# Reading a minibinder's interface with HPr

The starting design is a 94-residue minibinder that lays a helix and neighbouring strands against a mostly helical face of the bacterial phosphocarrier protein HPr. Every structure and outcome here is a computed prediction, untested at the bench.

Target sequence: MLERKITIQNKLGIHARPASLLAKEAIKFKSQCFVIKKGNKFNCKSIMSILSMGGKQGEEVSLEILGEDEREAFESLIALFESNFGE

Starting design: GKIGPWFKGPYLGYKLTFRASLKDDKLYLKFILEDENGNVVRLNAIIDKNGNAEIDIRVDKGFKLTKELEAELYELVEFFIEHYDDVKAELEAQ

The predicted pose of the binder on its target:
């Protein structure tokens, strides 16, 4: 299992566009992919779960990845967060 | 048909409550966006597998629906159009 704390930098937070990009990327991997926000787990492969997670600019979350391709999934999803989902 | 659970969370500084349901290969979407004073905007949409959508928006008197926020509400509908197959699969798996 790989995990990292990340601060959301997007001015509008995790709204529809970042949520879509996160889910599309996560579904490419066999690993379980979760974002932990305020103690709640949100499945990155569930677009409705991610949409309900929200997340404001400046808010800290944790990314947790577990599976056979966890390294590849972790690197890919971290890059999305670090690029602010292209925003 | 399949009726999904209600989801609730923050969205653009509002409280968003939403649900997706599936009937006859159409997704029935309800979105409720609540401001700090308890006023709401309600968006109902019916979308099919081909990307066609019927949209109805109802706005409380006290809710300030700006052009920017209205655009974001249409982005939510586009989000479900784009992810139609994934939402359908989630509803069928429950």
């Amino acid at each position: 299992m790989l995990e990292r704390k990340i601060t959301i930098q997007n001015k509008l937070g995790i709204h529809a566009r970042p949520a879509s990009l996160l889910a599309k990327e996560a579904i490419k991997f066999k690993s379980q992919c979760f974002v932990i926000k305020k103690g709640n787990k949100f499945n990155c492969k569930s677009i409705m779960s991610i949409l309900s997670m929200g997340g404001k600019q400046g808010e800290e979350v944790s990314l947790e990845i577990l599976g056979e391709d966890e390294r590849e999934a972790f690197e890919s999803l971290i890059a999305l967060f670090e690029s602010n989902f292209g925003e | 048909g399949k009726i999904g659970p209600w989801f609730k969370g923050p969205y653009l500084g509002y409280k968003l409550t939403f649900r997706a349901s599936l009937k006859d290969d159409k997704l029935y979407l309800k979105f409720i966006l609540e401001d700090e004073n308890g006023n709401v905007v309600r968006l109902n949409a019916i979308i099919d597998k081909n990307g066609n959508a019927e949209i109805d928006i109802r706005v409380d008197k006290g809710f300030k629906l700006t052009k920017e926020l209205e655009a974001e509400l249409y982005e939510l509908v586009e989000f479900f159009i784009e992810h139609y197959d994934d939402v359908k699969a989630e509803l069928e798996a429950q």

Binder residues F7, F18, F79 and F80 cover a hydrophobic patch formed by HPr's I47, M48 and L51. Around it, binder E72, H83 and E90 hydrogen-bond to HPr's H15, S20 and S46, respectively. Each mutant is made from, and compared with, the best design so far, called the template.

## The strands and their surroundings

Binder F18, on the second strand, rests against HPr's M48, L51 and S52. Is predicted binding better after F18L, or not?

Result: It's far worse. Leucine keeps HPr's M48 and L51 but misses S52, and binder V87 loses its hold on the patch. The smaller side chain probably underfills the space.

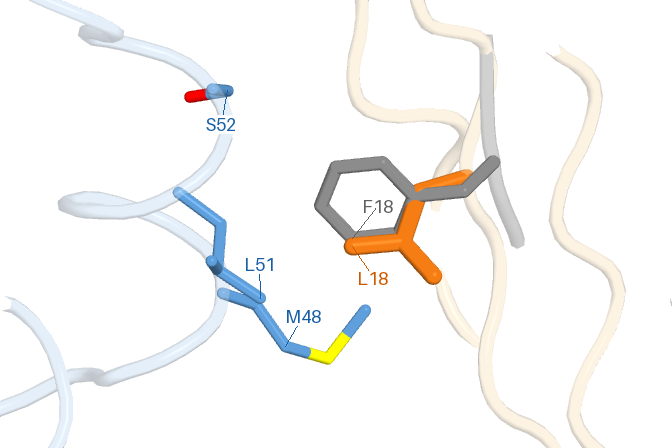
F18L beside HPr's M48, L51 and S52, with the old side chain gray, the new one orange and target residues blue. Each close-up shows one of several predicted models, with close polar atoms joined by dashes; the description keeps to bonds found in a majority of the models.

On the first strand, P10 grazes the target, while Y11 touches HPr's H15 and L51 and hydrogen-bonds to its A16 backbone. Helix residue V87 meets HPr's I47 and M48. What verdict would you give P10G/Y11W/V87I?

Result: Unfavourable; predicted binding drops sharply. Tryptophan finds no steady contact, and isoleucine keeps only HPr's M48. Losing the tyrosine is a plausible cause, though the mutations are not separated.

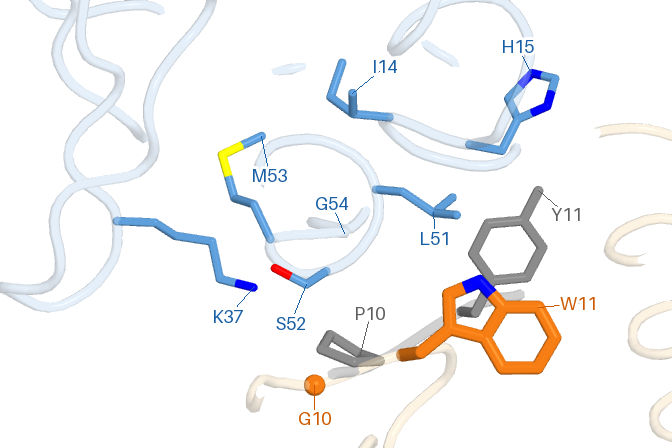
P10G and Y11W near HPr's H15, L51, S52 and G54.

Binder D56, on the fifth strand, has no lasting contact with HPr. Does D56K reduce binding?

Result: No, predicted binding holds. Lysine makes no steady contact either, which likely explains why reversing the charge matters so little. The template keeps D56.

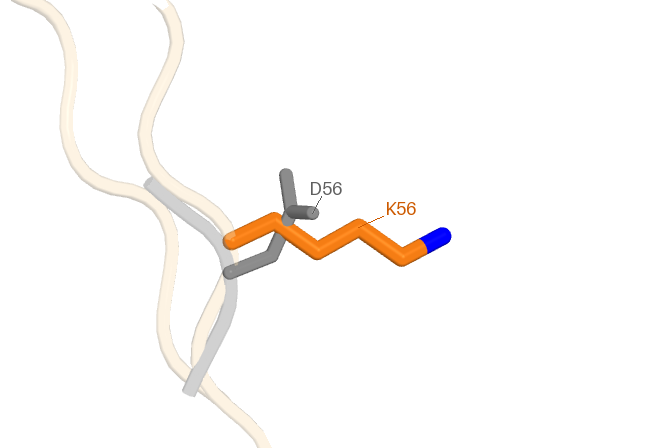
D56K, with no target residue close enough to draw.

The binder's loop residue L12 touches HPr's own L12, F18 covers the patch, and E90 hydrogen-bonds to HPr's S46 and I47 backbone. Does L12I/F18K/E90P still hold onto the target as well as before?

Result: No, it is predicted to hold far less well. Isoleucine only skims the target, lysine bonds to HPr's S52 but leaves L51, and proline loses the glutamate's bonds. A charge against the patch and a proline in the helix could both be costly.

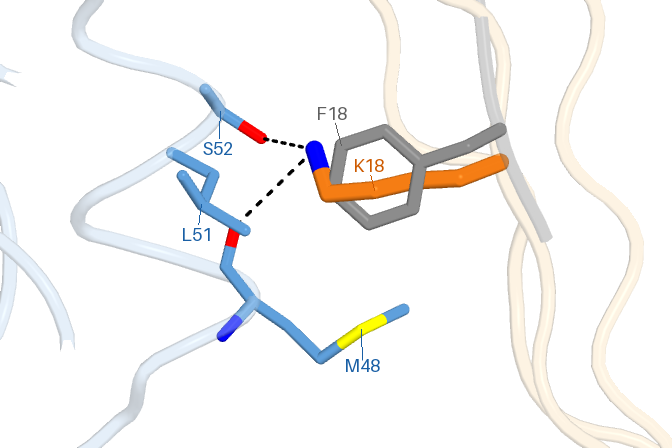
F18K beside HPr's M48, L51 and S52.

## Along the helix

Binder H83 hydrogen-bonds to HPr's S20 and leans on its K24 and I47. Plainly, does H83Y help or harm binding?

Result: Harms, by prediction. Tyrosine keeps the hydrogen bond but loses HPr's I47, suggesting that the larger ring fits this edge of the patch less well.

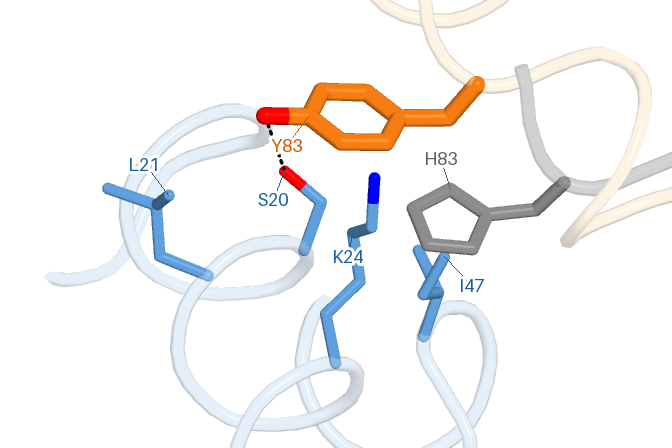
H83Y among HPr's S20, L21, K24 and I47.

Now take H83 together with binder E72, which bonds to HPr's H15, and binder E92, which has no steady partner. Is binding better after E72Y/H83N/E92D, or not?

Result: Not better; the prediction is about unchanged, so the template stays. Asparagine bonds to HPr's S20 and K24 and still reaches I47. Tyrosine turns to HPr's L12, while binder E75 takes over the bond to HPr's H15, perhaps compensating.

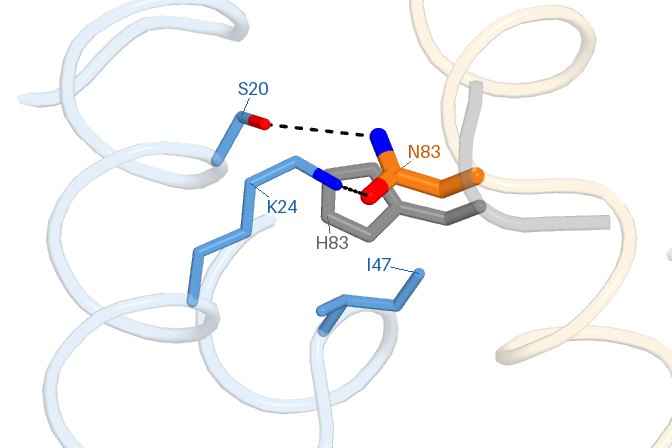
H83N with HPr's S20, K24 and I47.

Binder F79 spans HPr's A16, A19, S20, I47 and L51. What is your verdict on F79K?

Result: Unfavourable; computed binding falls a long way. Lysine retains only HPr's A16 and S20, and binder F18 loses part of its grip too. A charged tip probably suits this largely nonpolar spot poorly.

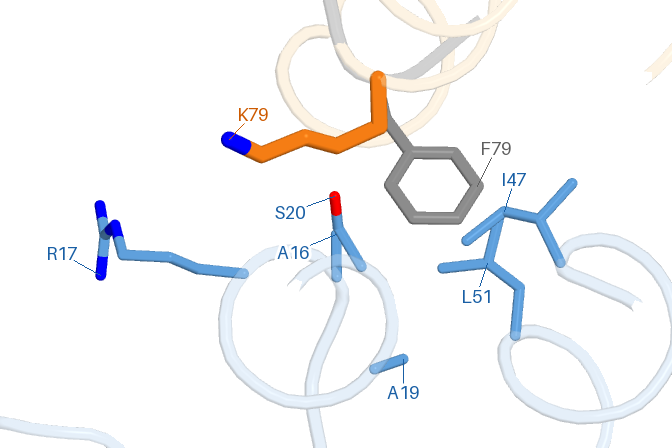
F79K facing HPr's A16, A19, S20, I47 and L51.

## Where strands and helix meet the patch

Binder Y11, F18 and L76 converge on HPr's L51. Does Y11E/F18Y/L76I reduce binding?

Result: Yes, it greatly reduces predicted binding, and the pose shifts. Glutamate loses Y11's contacts, the new tyrosine bonds to HPr's M48 backbone, and isoleucine touches HPr's A16 and L51. Removing the Y11 ring may matter, but no single mutation can be blamed.

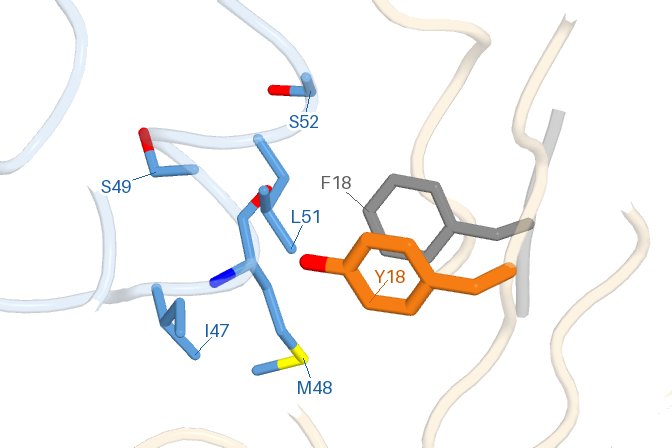
F18Y near HPr's I47, M48, L51 and S52.

Return to binder F18 alone, seated on HPr's M48, L51 and S52. Does the F18I mutant hold on as well as the template?

Result: No, its modelled hold is much weaker. Isoleucine makes no stable target contact. Together with F18L, this suggests that hydrophobicity is insufficient without the ring's reach and shape.

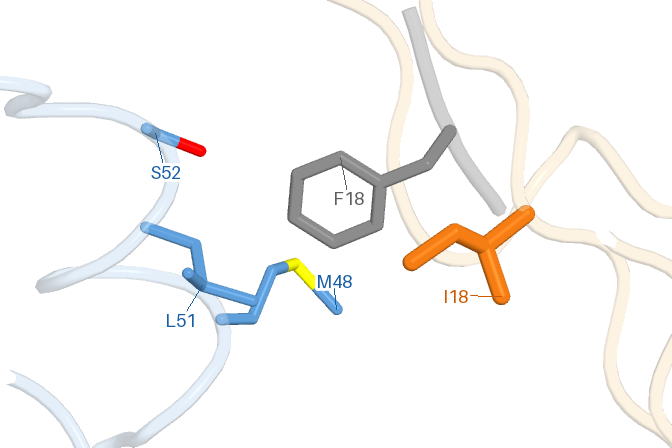
F18I beside HPr's M48, L51 and S52.

Binder A20 brushes HPr's M48, while binder E72 and L76 meet HPr's H15 and L51, respectively. Does A20L/E72R/L76E help or harm?

Result: Harms, and severely, in the prediction. The mutant cannot be placed reliably on HPr, so contacts offer no explanation. Putting a carboxylate beside HPr's L51 is one possible cause.

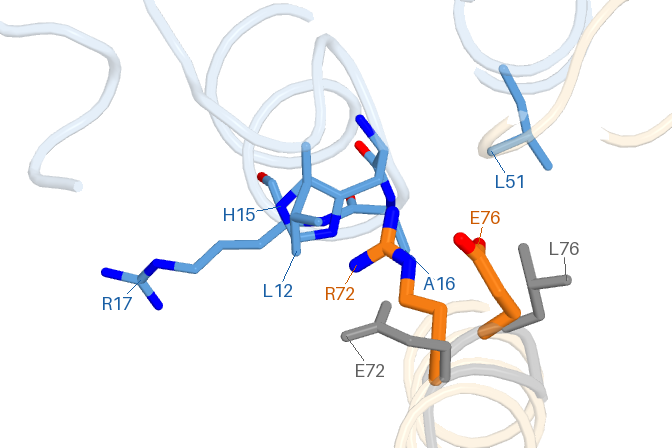
E72R and L76E, laid onto the template's pose, near HPr's H15, A16, R17 and L51.

## The first strand and the rim

Binder F7 lies against HPr's M48 and S52. Is binding better after F7Y, or not?

Result: Not better; expected binding is about the same, and F7 stays. Tyrosine keeps both partners, so there seems to be room for its hydroxyl.

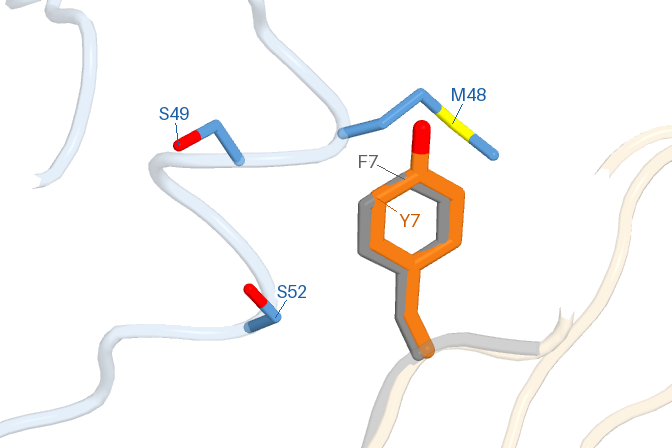
F7Y beside HPr's M48, S49 and S52.

Combine that mutation with changes at binder E72, the partner of HPr's H15, and binder E75, which just reaches HPr's A16. How would you judge F7Y/E72L/E75Y?

Result: Unfavourable; predicted binding goes down. Neither new helix residue engages HPr steadily. Since F7Y alone is neutral, the helix mutations are the likelier cause, perhaps because neither glutamate remains to bond with HPr's H15.

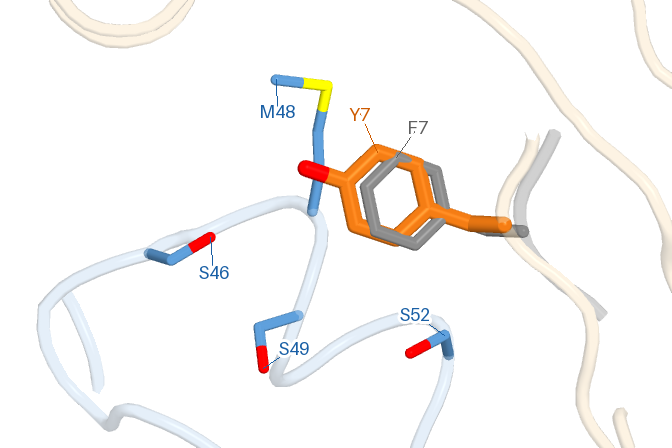
F7Y in the combined mutant, with HPr's S46, M48, S49 and S52.

Binder G9 and P10 lightly touch HPr around its S52, and binder E82 forms a salt bridge with HPr's K24. Does G9R/P10V/E82Q reduce binding?

Result: No, computed binding holds, and the template is unchanged. Arginine bonds to the backbone of HPr's I14 and L51, valine has no steady contact, and glutamine trades the salt bridge for hydrogen bonds to HPr's S20 and K24. Gains and losses may cancel.

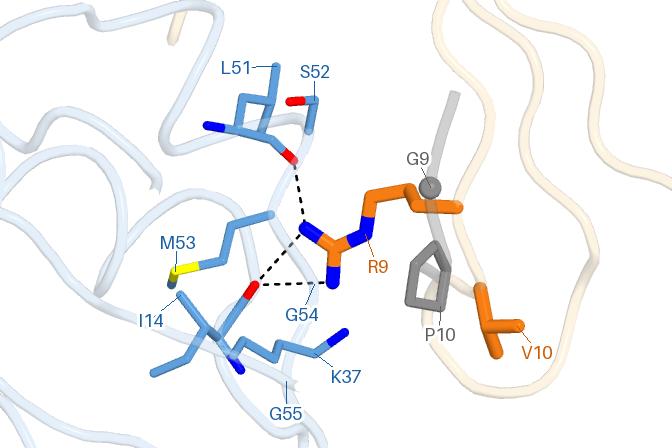
G9R and P10V near HPr's I14, L51, S52 and G54.

Binder P10 only skims HPr's K37 and its stretch from S52 to G55. Does P10N hold onto the target as well as before?

Result: Yes, and it is predicted to hold even better, so this mutant becomes the template. Asparagine settles against HPr's K56, while binder F79 shifts from HPr's A19, I47 and L51 toward its R17. A polar side chain may suit this target loop, and removing proline may also relax the strand.

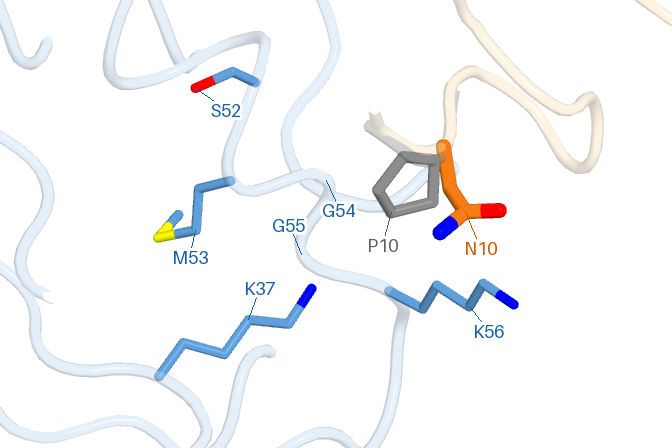
P10N beside HPr's K37 and the stretch from S52 to K56.

In this template, binder F7 meets HPr's M48 and S52, binder L12 meets HPr's L12 and H15, and binder F79 meets HPr's A16, R17 and S20. Plainly, does F7R/L12W/F79V help or harm?

Result: Helps, by prediction, and these mutations join P10N in the template. Arginine keeps HPr's M48, tryptophan keeps the leucine's partners, and valine adds HPr's I47. Binder Y11 and E72 also gain contacts around HPr's H15 and A16. The binder may seat more snugly, but the credit belongs to the set.

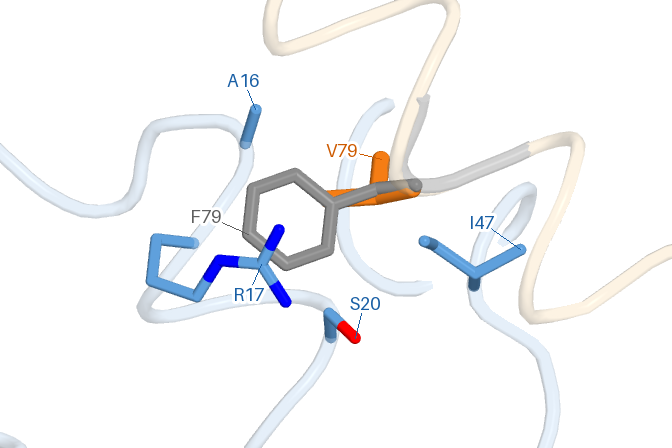
F79V with HPr's A16, R17, S20 and I47.

Binder G9 makes only glancing contact with HPr's L51 and S52. What verdict would you give G9S?

Result: Neutral; predicted binding is flat, and glycine stays. Serine bonds to the backbone of HPr's L51, S52 and G54, but those bonds may only repay the cost of displacing water.

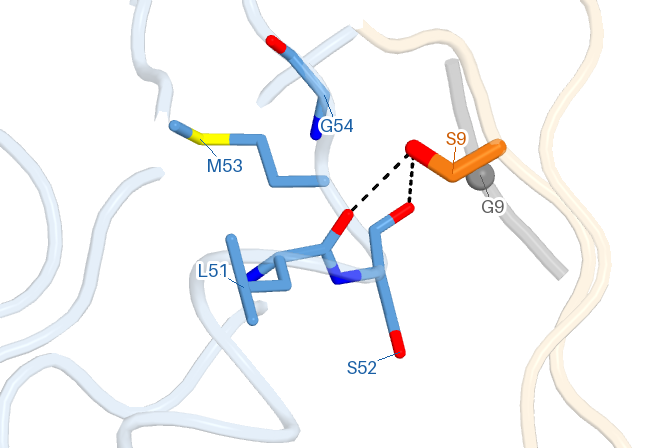
G9S beside HPr's L51, S52, M53 and G54.

Binder E72 now lies against HPr's H15, hydrogen-bonding to it and to the adjacent A16 backbone. Does E72S reduce binding?

Result: No, modelled binding holds, though the template keeps E72. Serine scarcely reaches either residue, while binder L76 regains HPr's L51. The glutamate's bonds appear dispensable, at least with binder E75 present.

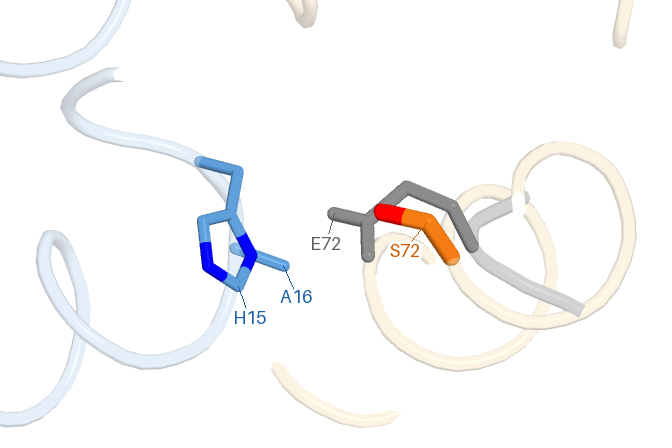
E72S near HPr's H15 and A16.

## The whole interface

The best design carries F7R/P10N/L12W/F79V. It is predicted to bind far better than the start, with a confidently modelled interface.

Final design: GKIGPWRKGNYWGYKLTFRASLKDDKLYLKFILEDENGNVVRLNAIIDKNGNAEIDIRVDKGFKLTKELEAELYELVEVFIEHYDDVKAELEAQ

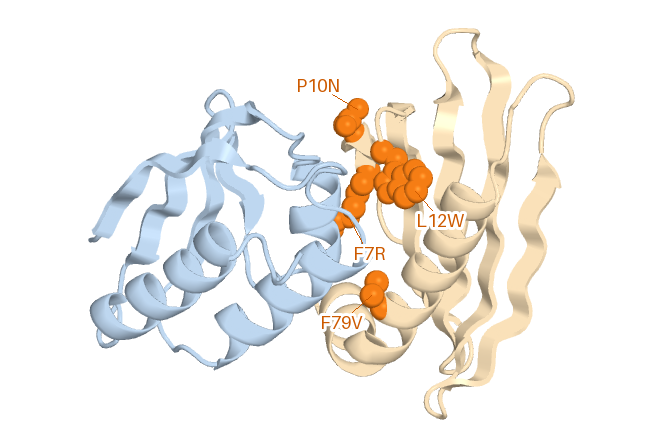
The final complex, with HPr pale blue, the binder pale orange and the side chains that differ from the start as orange spheres.

So what does HPr want from a binder? The predictions favour nonpolar cover for its I47, M48 and L51, supplied here by binder F18, V79, F80 and V87. Position 18 does best with phenylalanine, whereas position 79 accepts valine, at least alongside R7 and W12. Near HPr's H15 and A16, they favour keeping binder Y11, although it is only ever replaced in combination, and probably a glutamate at 72 or 75.

At the rim, the predictions favour polar binder residues: asparagine at 10 against HPr's K56, and histidine or possibly asparagine at 83 to bond with HPr's S20 while reaching its I47. Binder E90 keeps its bond to HPr's S46, and binder E75 and E82 form salt bridges with HPr's R17, the latter also with its K24.

They argue against aliphatic replacements at 18, lysine at 79, tyrosine at 83 and, less certainly, a charge at 76 or proline at 90. Extra hydrogen bonds alone, as at position 9, need not improve predicted binding.